User: How can a nanobody cover greasy helix side chains while satisfying the polar backbone of a neighbouring strand? That is the problem on this putative RNA methylase from Enterobacterales, possibly a single domain.

Target: MVAEDYANRLRKNLKKFEKWARQEGIECYRLYDADLPEYNVAVDRYADWVVVQEYAPPKTIDAHKARQRLFDIIAATIFGTGDCAKQTGAENP

Starting nanobody: DVQLVESGGGLVNPGGSLRLSCAASGRSISNDLMGWFRQAPGKEREFVVAIFSDGTRTDAVSLEGRFTISRDNAKNTVYLQINSLRPEDTAVYYCASARVLSGGGYVVPPGADYWGQGTLVTVSS

Here is the predicted structure of the unmutated complex.
Amino acid sequence: MVAEDYANRLRKNLKKFEKWARQEGIECYRLYDADLPEYNVAVDRYADWVVVQEYAPPKTIDAHKARQRLFDIIAATIFGTGDCAKQTGAENP
Amino acid sequence: DVQLVESGGGLVNPGGSLRLSCAASGRSISNDLMGWFRQAPGKEREFVVAIFSDGTRTDAVSLEGRFTISRDNAKNTVYLQINSLRPEDTAVYYCASARVLSGGGYVVPPGADYWGQGTLVTVSS
Repeated sequence: MVAEDYANRLRKNLKKFEKWARQEGIECYRLYDADLPEYNVAVDRYADWVVVQEYAPPKTIDAHKARQRLFDIIAATIFGTGDCAKQTGAENP
Repeated sequence: DVQLVESGGGLVNPGGSLRLSCAASGRSISNDLMGWFRQAPGKEREFVVAIFSDGTRTDAVSLEGRFTISRDNAKNTVYLQINSLRPEDTAVYYCASARVLSGGGYVVPPGADYWGQGTLVTVSS
């Protein structure tokens, strides 16, 4: 189980990129790009929604375990970022 | 819109068990990612467990598998079974829902779409 390391990395990336994106008026950007070896996904923010795409890795991992890991990533993306995913700045009424 | 109502909370002794319910209304939640969270006094809300529409589950690591989510789509309800209760499990428990769309990838919201108002679980010390 557990994408806690992924969720921590995603929160760190949100803090790093969100200020820059707000200052530049950018609403679409890559939030995470296979930053951790075990979590081989690309995560892109498109304004009010997020796209998660799995890279085609070497197939040394059991298919059921790989599917479980992907669902752990998806749940962590939605539920594991907390209020960090809502930090769009004060000028976004 | 979806309304989520949690129930089943109460006072329990350490080592006991409790089953919480989250009844949804407004529309079917059968295709939603459903989750349970908790917030103890003076602490941030924390993730407990979630269940996808296909029954796949994901848990918080620190909870040692004592928390089991299940869903009954016919009743538009999700459940949280809490076993081996400890005083640190004392918290308000919240149900949450999020829509997950699939195609070439997964399109998800950046947080839960709906939250319930919570049900209090108190474990005596």

Model: In the starting model, CDR3 pairs with the strand, while CDR1, CDR2 and the framework cover the helix. Every structure and effect here comes from comparing computed predictions, not from measurement. Numbering is sequential along each chain. Swaps are always in the binder, and each candidate faces the reference, the best design so far.

User: How should p.Asp54Tyr rank against the reference?

Model: Far below it in predicted binding. Asp54 in CDR2 forms a salt bridge with target Arg67, which neutral tyrosine cannot replace. Lost charge or added bulk may be responsible, but the candidate has no reliable pose to inspect.

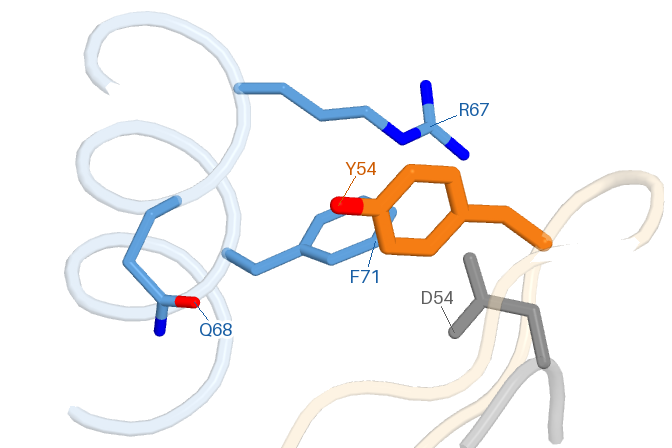
p.Asp54Tyr laid onto the earlier pose, with the old side chain gray, the new one orange, and target Arg67, Gln68 and Phe71 blue. Throughout, dashed lines are the polar contacts of just the one model drawn; the text counts only contacts that most of the models share.

User: What is the combined effect of p.Leu33Phe, p.Phe52Ser, p.Pro109Gly and p.Pro110Leu?

Model: Positive in the prediction, making this the reference. In CDR3, Pro110 only grazes the target, whereas leucine nestles against target Arg45, Trp49, Val50 and Thr81. Its backbone also hydrogen-bonds to target Asp48, while Gly109 gives up proline's contact with target Ile78. Phe33 in CDR1 spreads along the helix, and the smaller Ser52 in CDR2 still meets target Phe71. No swap can be credited alone.

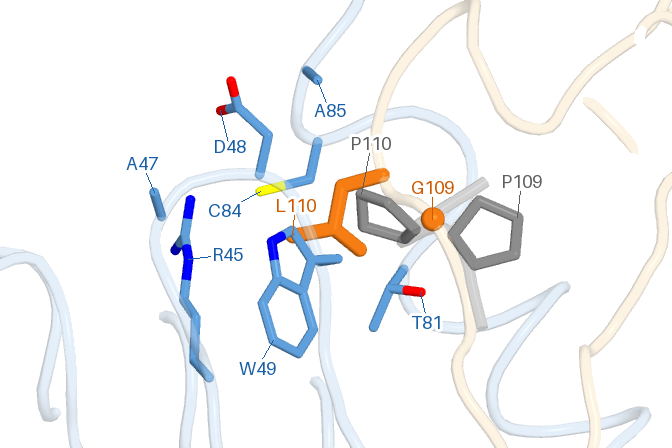
p.Pro110Leu and p.Pro109Gly near target Arg45, Asp48, Trp49 and Thr81.

User: Would p.Gly104Asp outcompete the reference?

Model: Plausibly yes; it is predicted to bind better and is carried forward. This CDR3 position goes from no lasting contact to brushing target Gln53, too little to explain the gain. The pose shifts, bringing binder Phe33 and Ala50 onto target Phe79, so the benefit may be indirect.

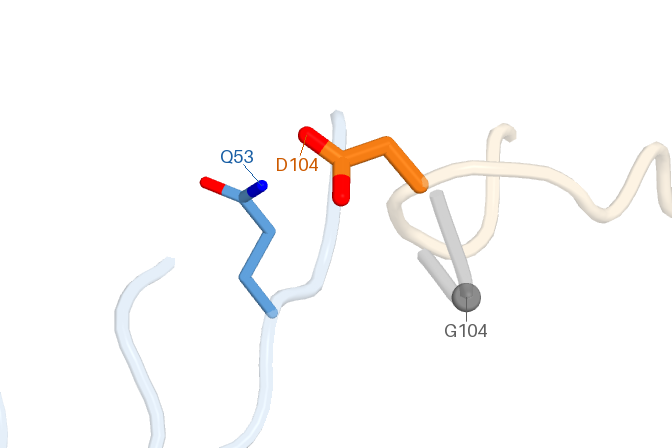
p.Gly104Asp beside target Gln53.

User: If the reference acquires p.Phe33Asp, p.Ser52Val, p.Thr56Arg and p.Leu110Val, which way does binding move?

Model: Sharply downward, the model suggests, with no credible pose. Binder Phe33 covers target Phe71, Ile74, Ile78 and Phe79, a costly place to bury a carboxylate. Binder Ser52 and Thr56 also touch target Phe71, and Val110 has less reach than leucine, so several causes are possible.

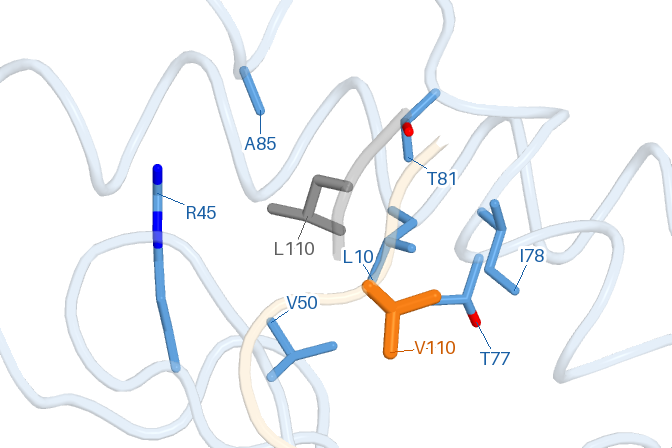
p.Leu110Val laid onto the earlier pose, near target Arg45, Val50 and Thr81.

User: Does p.Gly109Tyr give the target a stronger partner?

Model: No, a weaker one, as modelled. Unlike glycine, tyrosine lies against target Val50 and Ile78 and bonds to that valine's backbone. But the binder shifts: its Phe33 and Ala98 leave target Ile78, and its Asp59 loses a backbone bond to target Val2. The local gain apparently costs more elsewhere.

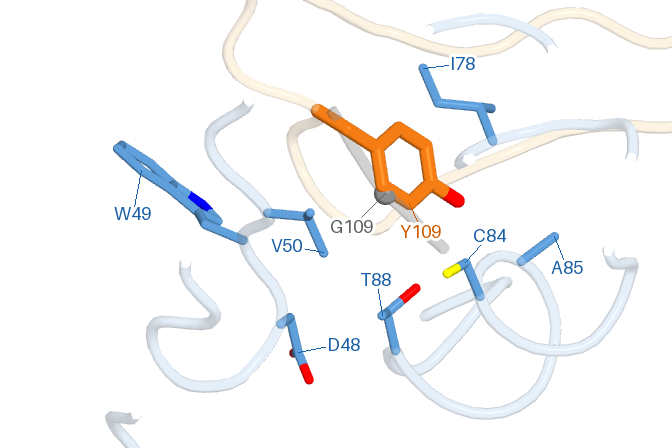
p.Gly109Tyr near target Trp49, Val50 and Ile78.

User: What happens to binding with p.Val107Leu?

Model: It is predicted to stay about level, so the reference keeps valine. Both side chains rest on target Trp49, and the extra carbon finds no new partner.

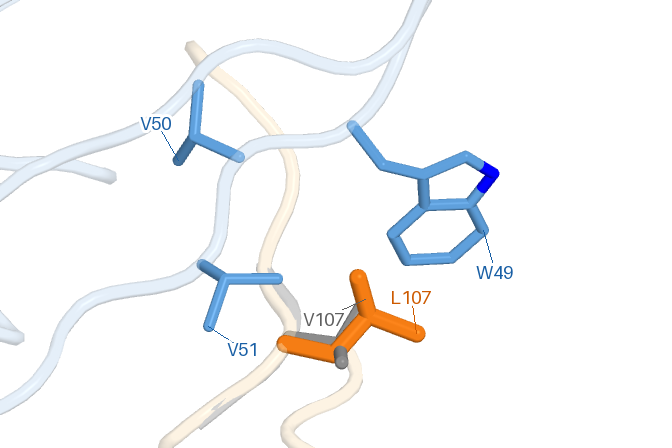
p.Val107Leu beside target Trp49, Val50 and Val51.

User: Where does a candidate with p.Gly35Trp, p.Tyr106Val, p.Gly109Met and p.Ala112Glu rank?

Model: Below the reference, by prediction. Binder Trp35 and Met109 reach target Ile78 in a shifted pose. However, Val106 loses tyrosine's backbone bond to target Val52 and its hold on target Leu70 and Ile74. Glu112 abandons target Phe79, as do three other binder residues, and these losses probably outweigh the additions.

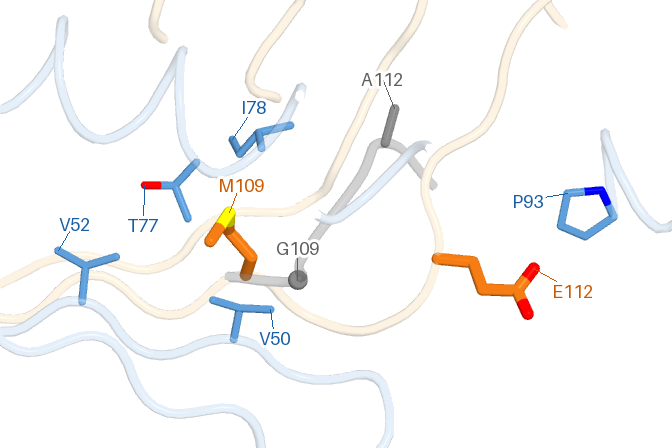
p.Gly109Met and p.Ala112Glu, with the old binder laid onto the new pose, near target Val50, Thr77 and Ile78.

User: What effect do p.Arg57Tyr, p.Thr58Ser, p.Asp59Glu and p.Leu110Val have?

Model: A strongly negative one in the model. CDR2 loses its hydrogen bonds from Arg57, Thr58 and Asp59 to target Gln68, Asp72 and Val2, respectively, though Ser58 finds a new one. Binder Val110 leaves leucine's niche for target Ile78, and the shifted pose loses much of its cover over target Phe79.

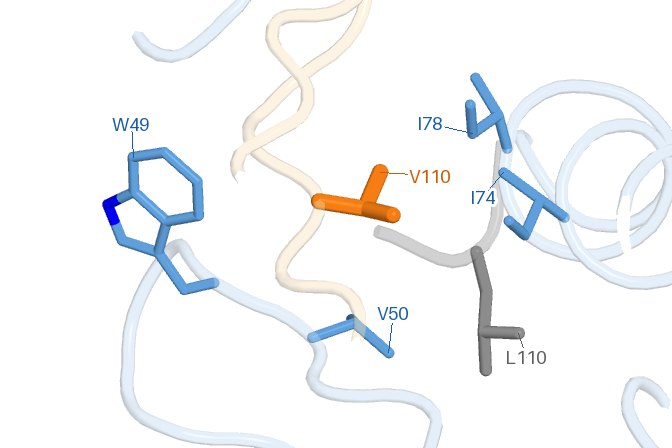
p.Leu110Val, with the old binder laid onto the new pose, near target Trp49, Val50 and Ile78.

User: Would a candidate carrying p.Ala96Ser, p.Asp104Leu and p.Leu110Glu beat the reference?

Model: No, it is expected to lose badly, and its placement is uncertain. Binder Ala96 and Asp104 make only glancing contacts. I suspect Glu110 most, since it brings a charge where leucine meets target Leu14, Val50 and Ala85, but that swap is not isolated.

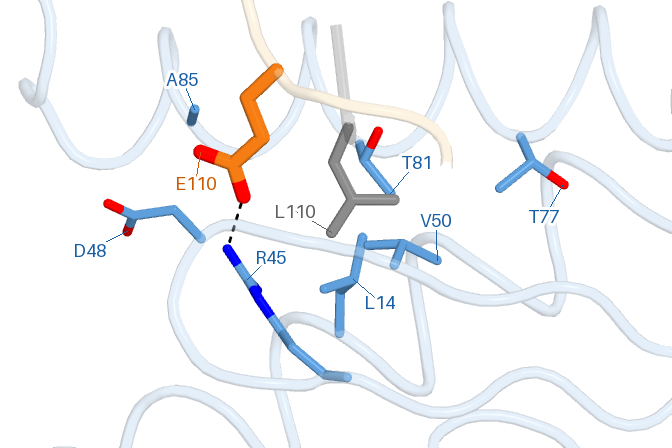
p.Leu110Glu near target Leu14, Arg45, Val50 and Thr81.

User: With p.Phe33Ala, p.Asp59His and p.Tyr106Trp, which direction does binding take?

Model: Upward, the prediction says, and all three enter the reference. Binder Trp106 keeps tyrosine's backbone bond to target Val52 and lays a broader ring on target Leu70 and Ile74. His59 retains the backbone bond to target Val2 and adds packing there. Ala33 touches only target Phe79, while binder Ala50 and Thr58 settle onto target Phe71, perhaps using the vacated room. Individual contributions remain unresolved.

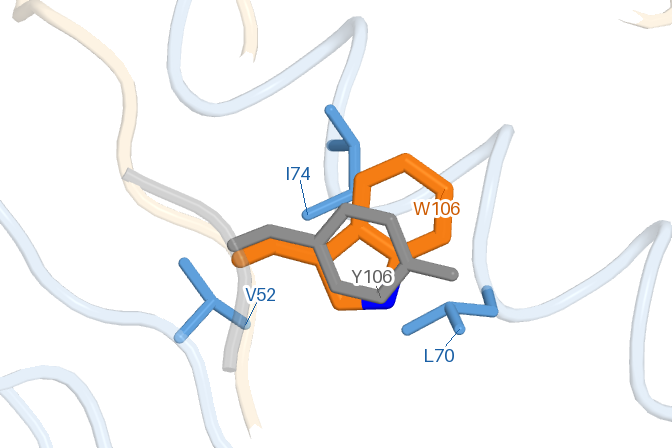
p.Tyr106Trp with target Val52, Leu70 and Ile74.

User: Do p.Gly35Asn, p.Val107Ile and p.Leu110Tyr make a stronger partner?

Model: No, a much weaker one in the prediction, without a dependable pose. Ile107 is a conservative change beside target Trp49. Asn35 puts a polar group near target Phe79, and Tyr110 may overfill leucine's niche between target Leu14, Arg45, Val50 and Thr81.

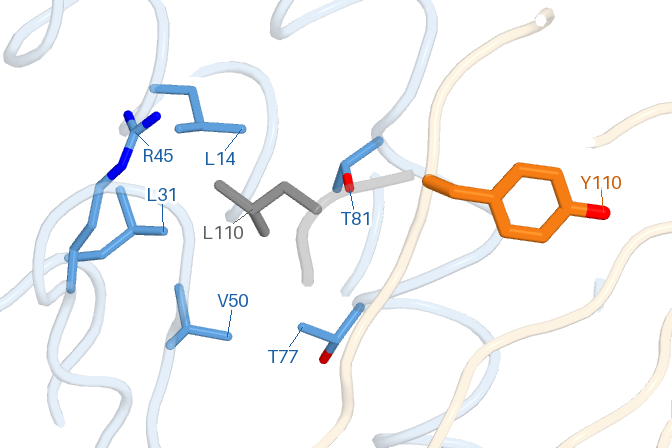
p.Leu110Tyr laid onto the earlier pose, among target Leu14, Arg45, Val50 and Thr81.

User: What happens on introducing p.Met34Arg, p.Ile51Met, p.Asp54Pro and p.Val108Pro?

Model: Predicted binding drops steeply, and no clear pose emerges. Binder Val108 bonds to the backbone of target Val50, and proline, lacking an amide hydrogen, could disrupt that pairing. The other three positions hardly meet the target in the reference, though Arg34 could disturb the nanobody's own core.

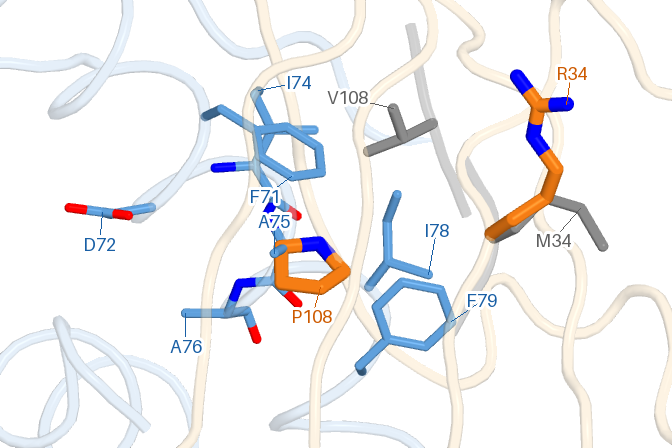
p.Val108Pro and p.Met34Arg laid onto the earlier pose, near target Ile74, Ile78 and Phe79.

User: How does a candidate with p.Ser52Tyr, p.Arg99Glu, p.Trp106Tyr and p.Leu110Ser rank?

Model: Far below the reference in modelled binding. Tyr52 adds hydrogen bonds to the target helix, and Tyr106 preserves the strand pairing. Yet Glu99 loses arginine's contact with target Trp49, and Ser110 surrenders leucine's packing despite bonding to target Asp48. The new bonds apparently cannot repay the lost burial.

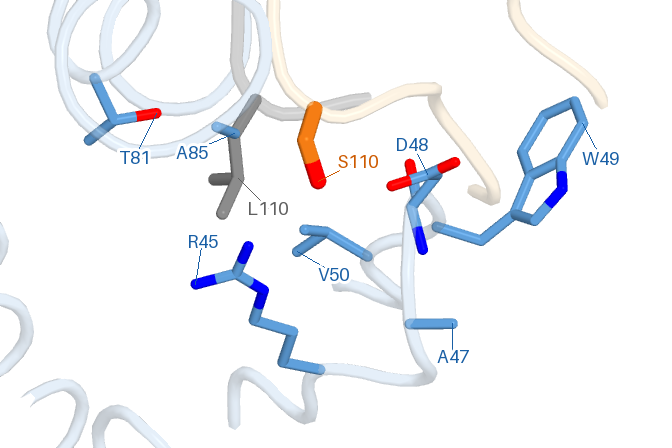
p.Leu110Ser near target Asp48, Val50 and Ala85.

User: What is the effect of p.Leu110Pro alone?

Model: Strongly negative, as computed. Restoring the starting proline keeps contact with target Val50 but releases target Leu14, Arg45 and Thr81. This single swap shows that leucine matters to the prediction, probably through its reach and less constrained backbone.

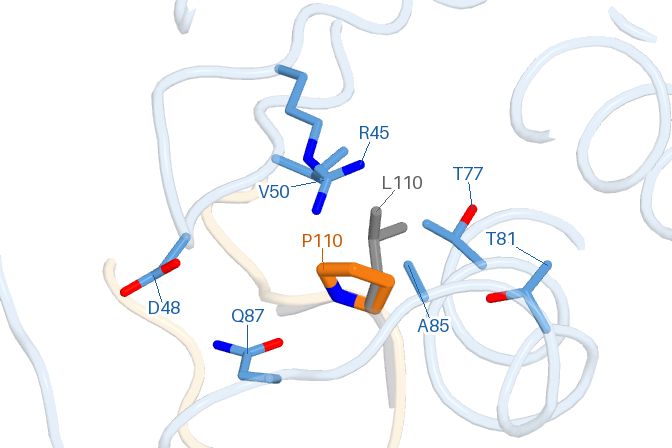
p.Leu110Pro near target Arg45, Val50 and Thr81.

User: Would p.Arg57Leu, p.Thr58Tyr, p.Arg99Asn and p.Gly105Val together outcompete the reference?

Model: No, they are predicted to lose heavily, with no trustworthy pose. Binder Thr58 touches target Phe71 and hydrogen-bonds to target Asp72, a fit tyrosine may be too long to copy. Leu57 could in principle keep arginine's backbone bond to target Gln68. Asn99 offers target Trp49 less surface, and Val105 may constrain CDR3.

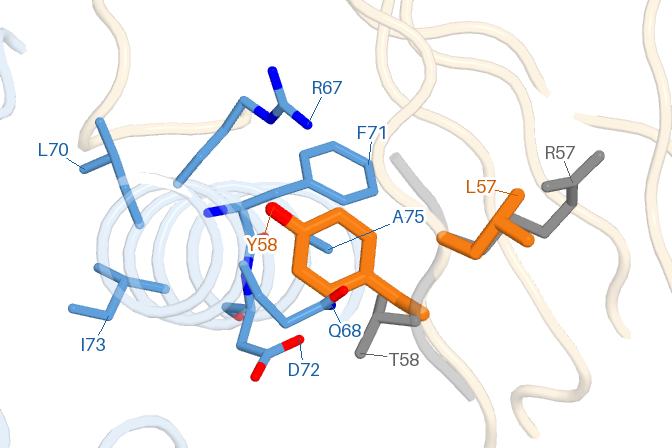
p.Thr58Tyr and p.Arg57Leu laid onto the earlier pose, near target Gln68, Phe71 and Asp72.

User: Which way would p.Ser52Arg, p.Gly105Asp and p.Gly109Ser move binding?

Model: Far downward, in the model. Arg52 still touches target Phe71 but brings its positive charge close to target Arg67, so repulsion is plausible. Asp105 and Ser109 merely skim the target, like the glycines they replace, and may restrict the loop.

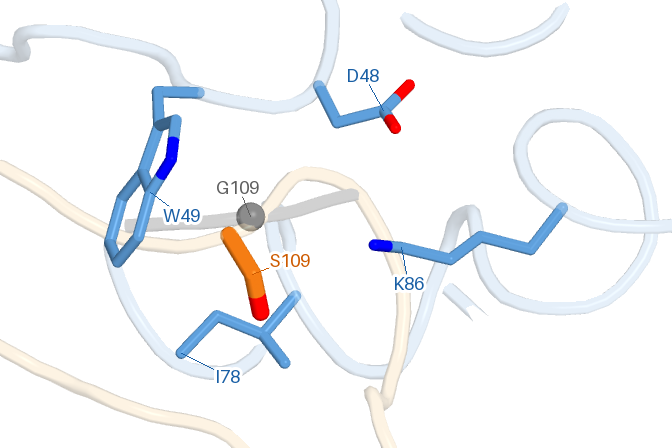
p.Gly109Ser near target Asp48, Trp49, Ile78 and Lys86.

User: Does p.Ala50Ile make a stronger partner?

Model: No, a far weaker one by prediction, with no convincing pose. Ala50 in CDR2 sits against target Phe71 and Phe79. Isoleucine is suitably nonpolar, but its branched side chain probably lacks room.

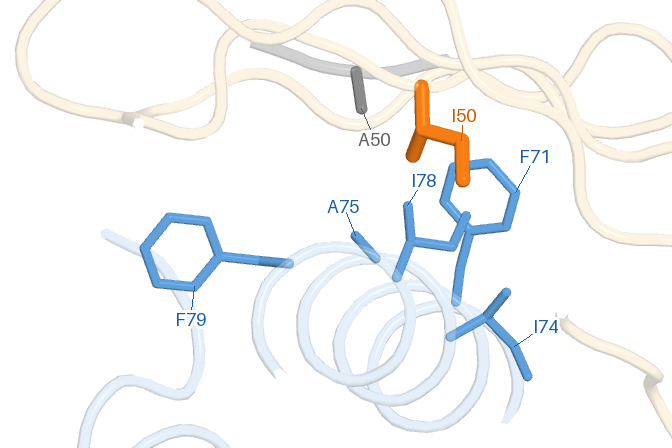
p.Ala50Ile near target Phe71, Ile78 and Phe79.

User: What happens with p.Gly35Arg, p.Ser52Gly, p.Asp54Gln and p.Gly105Ser?

Model: Expected binding decreases greatly, and the pose is unresolved. Arg35 brings bulk and charge near target Phe79, while Gly52 removes a side chain that touches target Phe71. Binder positions 54 and 105 have only faint contacts in the reference, and blame cannot be assigned.

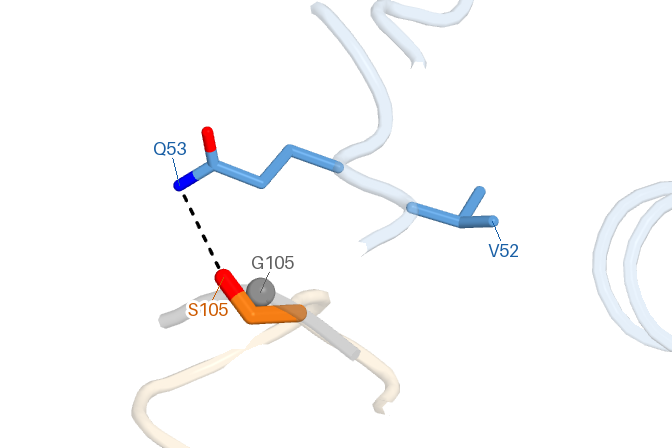
p.Gly105Ser beside target Val52 and Gln53.

User: Which design is best overall?

Model: The reference carrying p.Leu33Ala, p.Phe52Ser, p.Asp59His, p.Gly104Asp, p.Tyr106Trp, p.Pro109Gly and p.Pro110Leu. It is predicted to bind far better than the start, with a confidently modelled interface.

Final nanobody: DVQLVESGGGLVNPGGSLRLSCAASGRSISNDAMGWFRQAPGKEREFVVAISSDGTRTHAVSLEGRFTISRDNAKNTVYLQINSLRPEDTAVYYCASARVLSGDGWVVGLGADYWGQGTLVTVSS

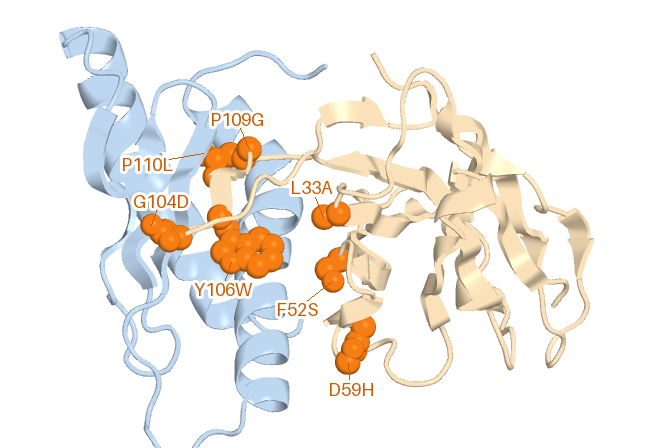
The whole final complex, with the target pale blue, the binder pale orange, and side chains that differ from the start as orange spheres.

User: What does this target want from a binder?

Model: The predictions favor a CDR3 whose positions 106 and 108 pair backbones with target Val52 and Val50. They favor an aromatic at 106 over target Leu70 and Ile74, valine or leucine at 107 against target Trp49, and especially leucine at 110, beside glycine at 109. Asp104 helps, though its contacts do not say why.

Over target Phe71 and Phe79, they favor compact binder residues, namely Ala33, Ala50 and Ser52, with framework Phe37 and Phe47 also covering the latter ring. Binder Arg57, Thr58 and His59 supply hydrogen bonds to target Gln68, Asp72 and Val2.

The clearest things to avoid are bulk at binder positions 50 and 109, tyrosine at 54 and proline at 110. Combined swaps also suggest avoiding charge on the greasy helix face, positive charge near target Arg67, and proline within the paired strand.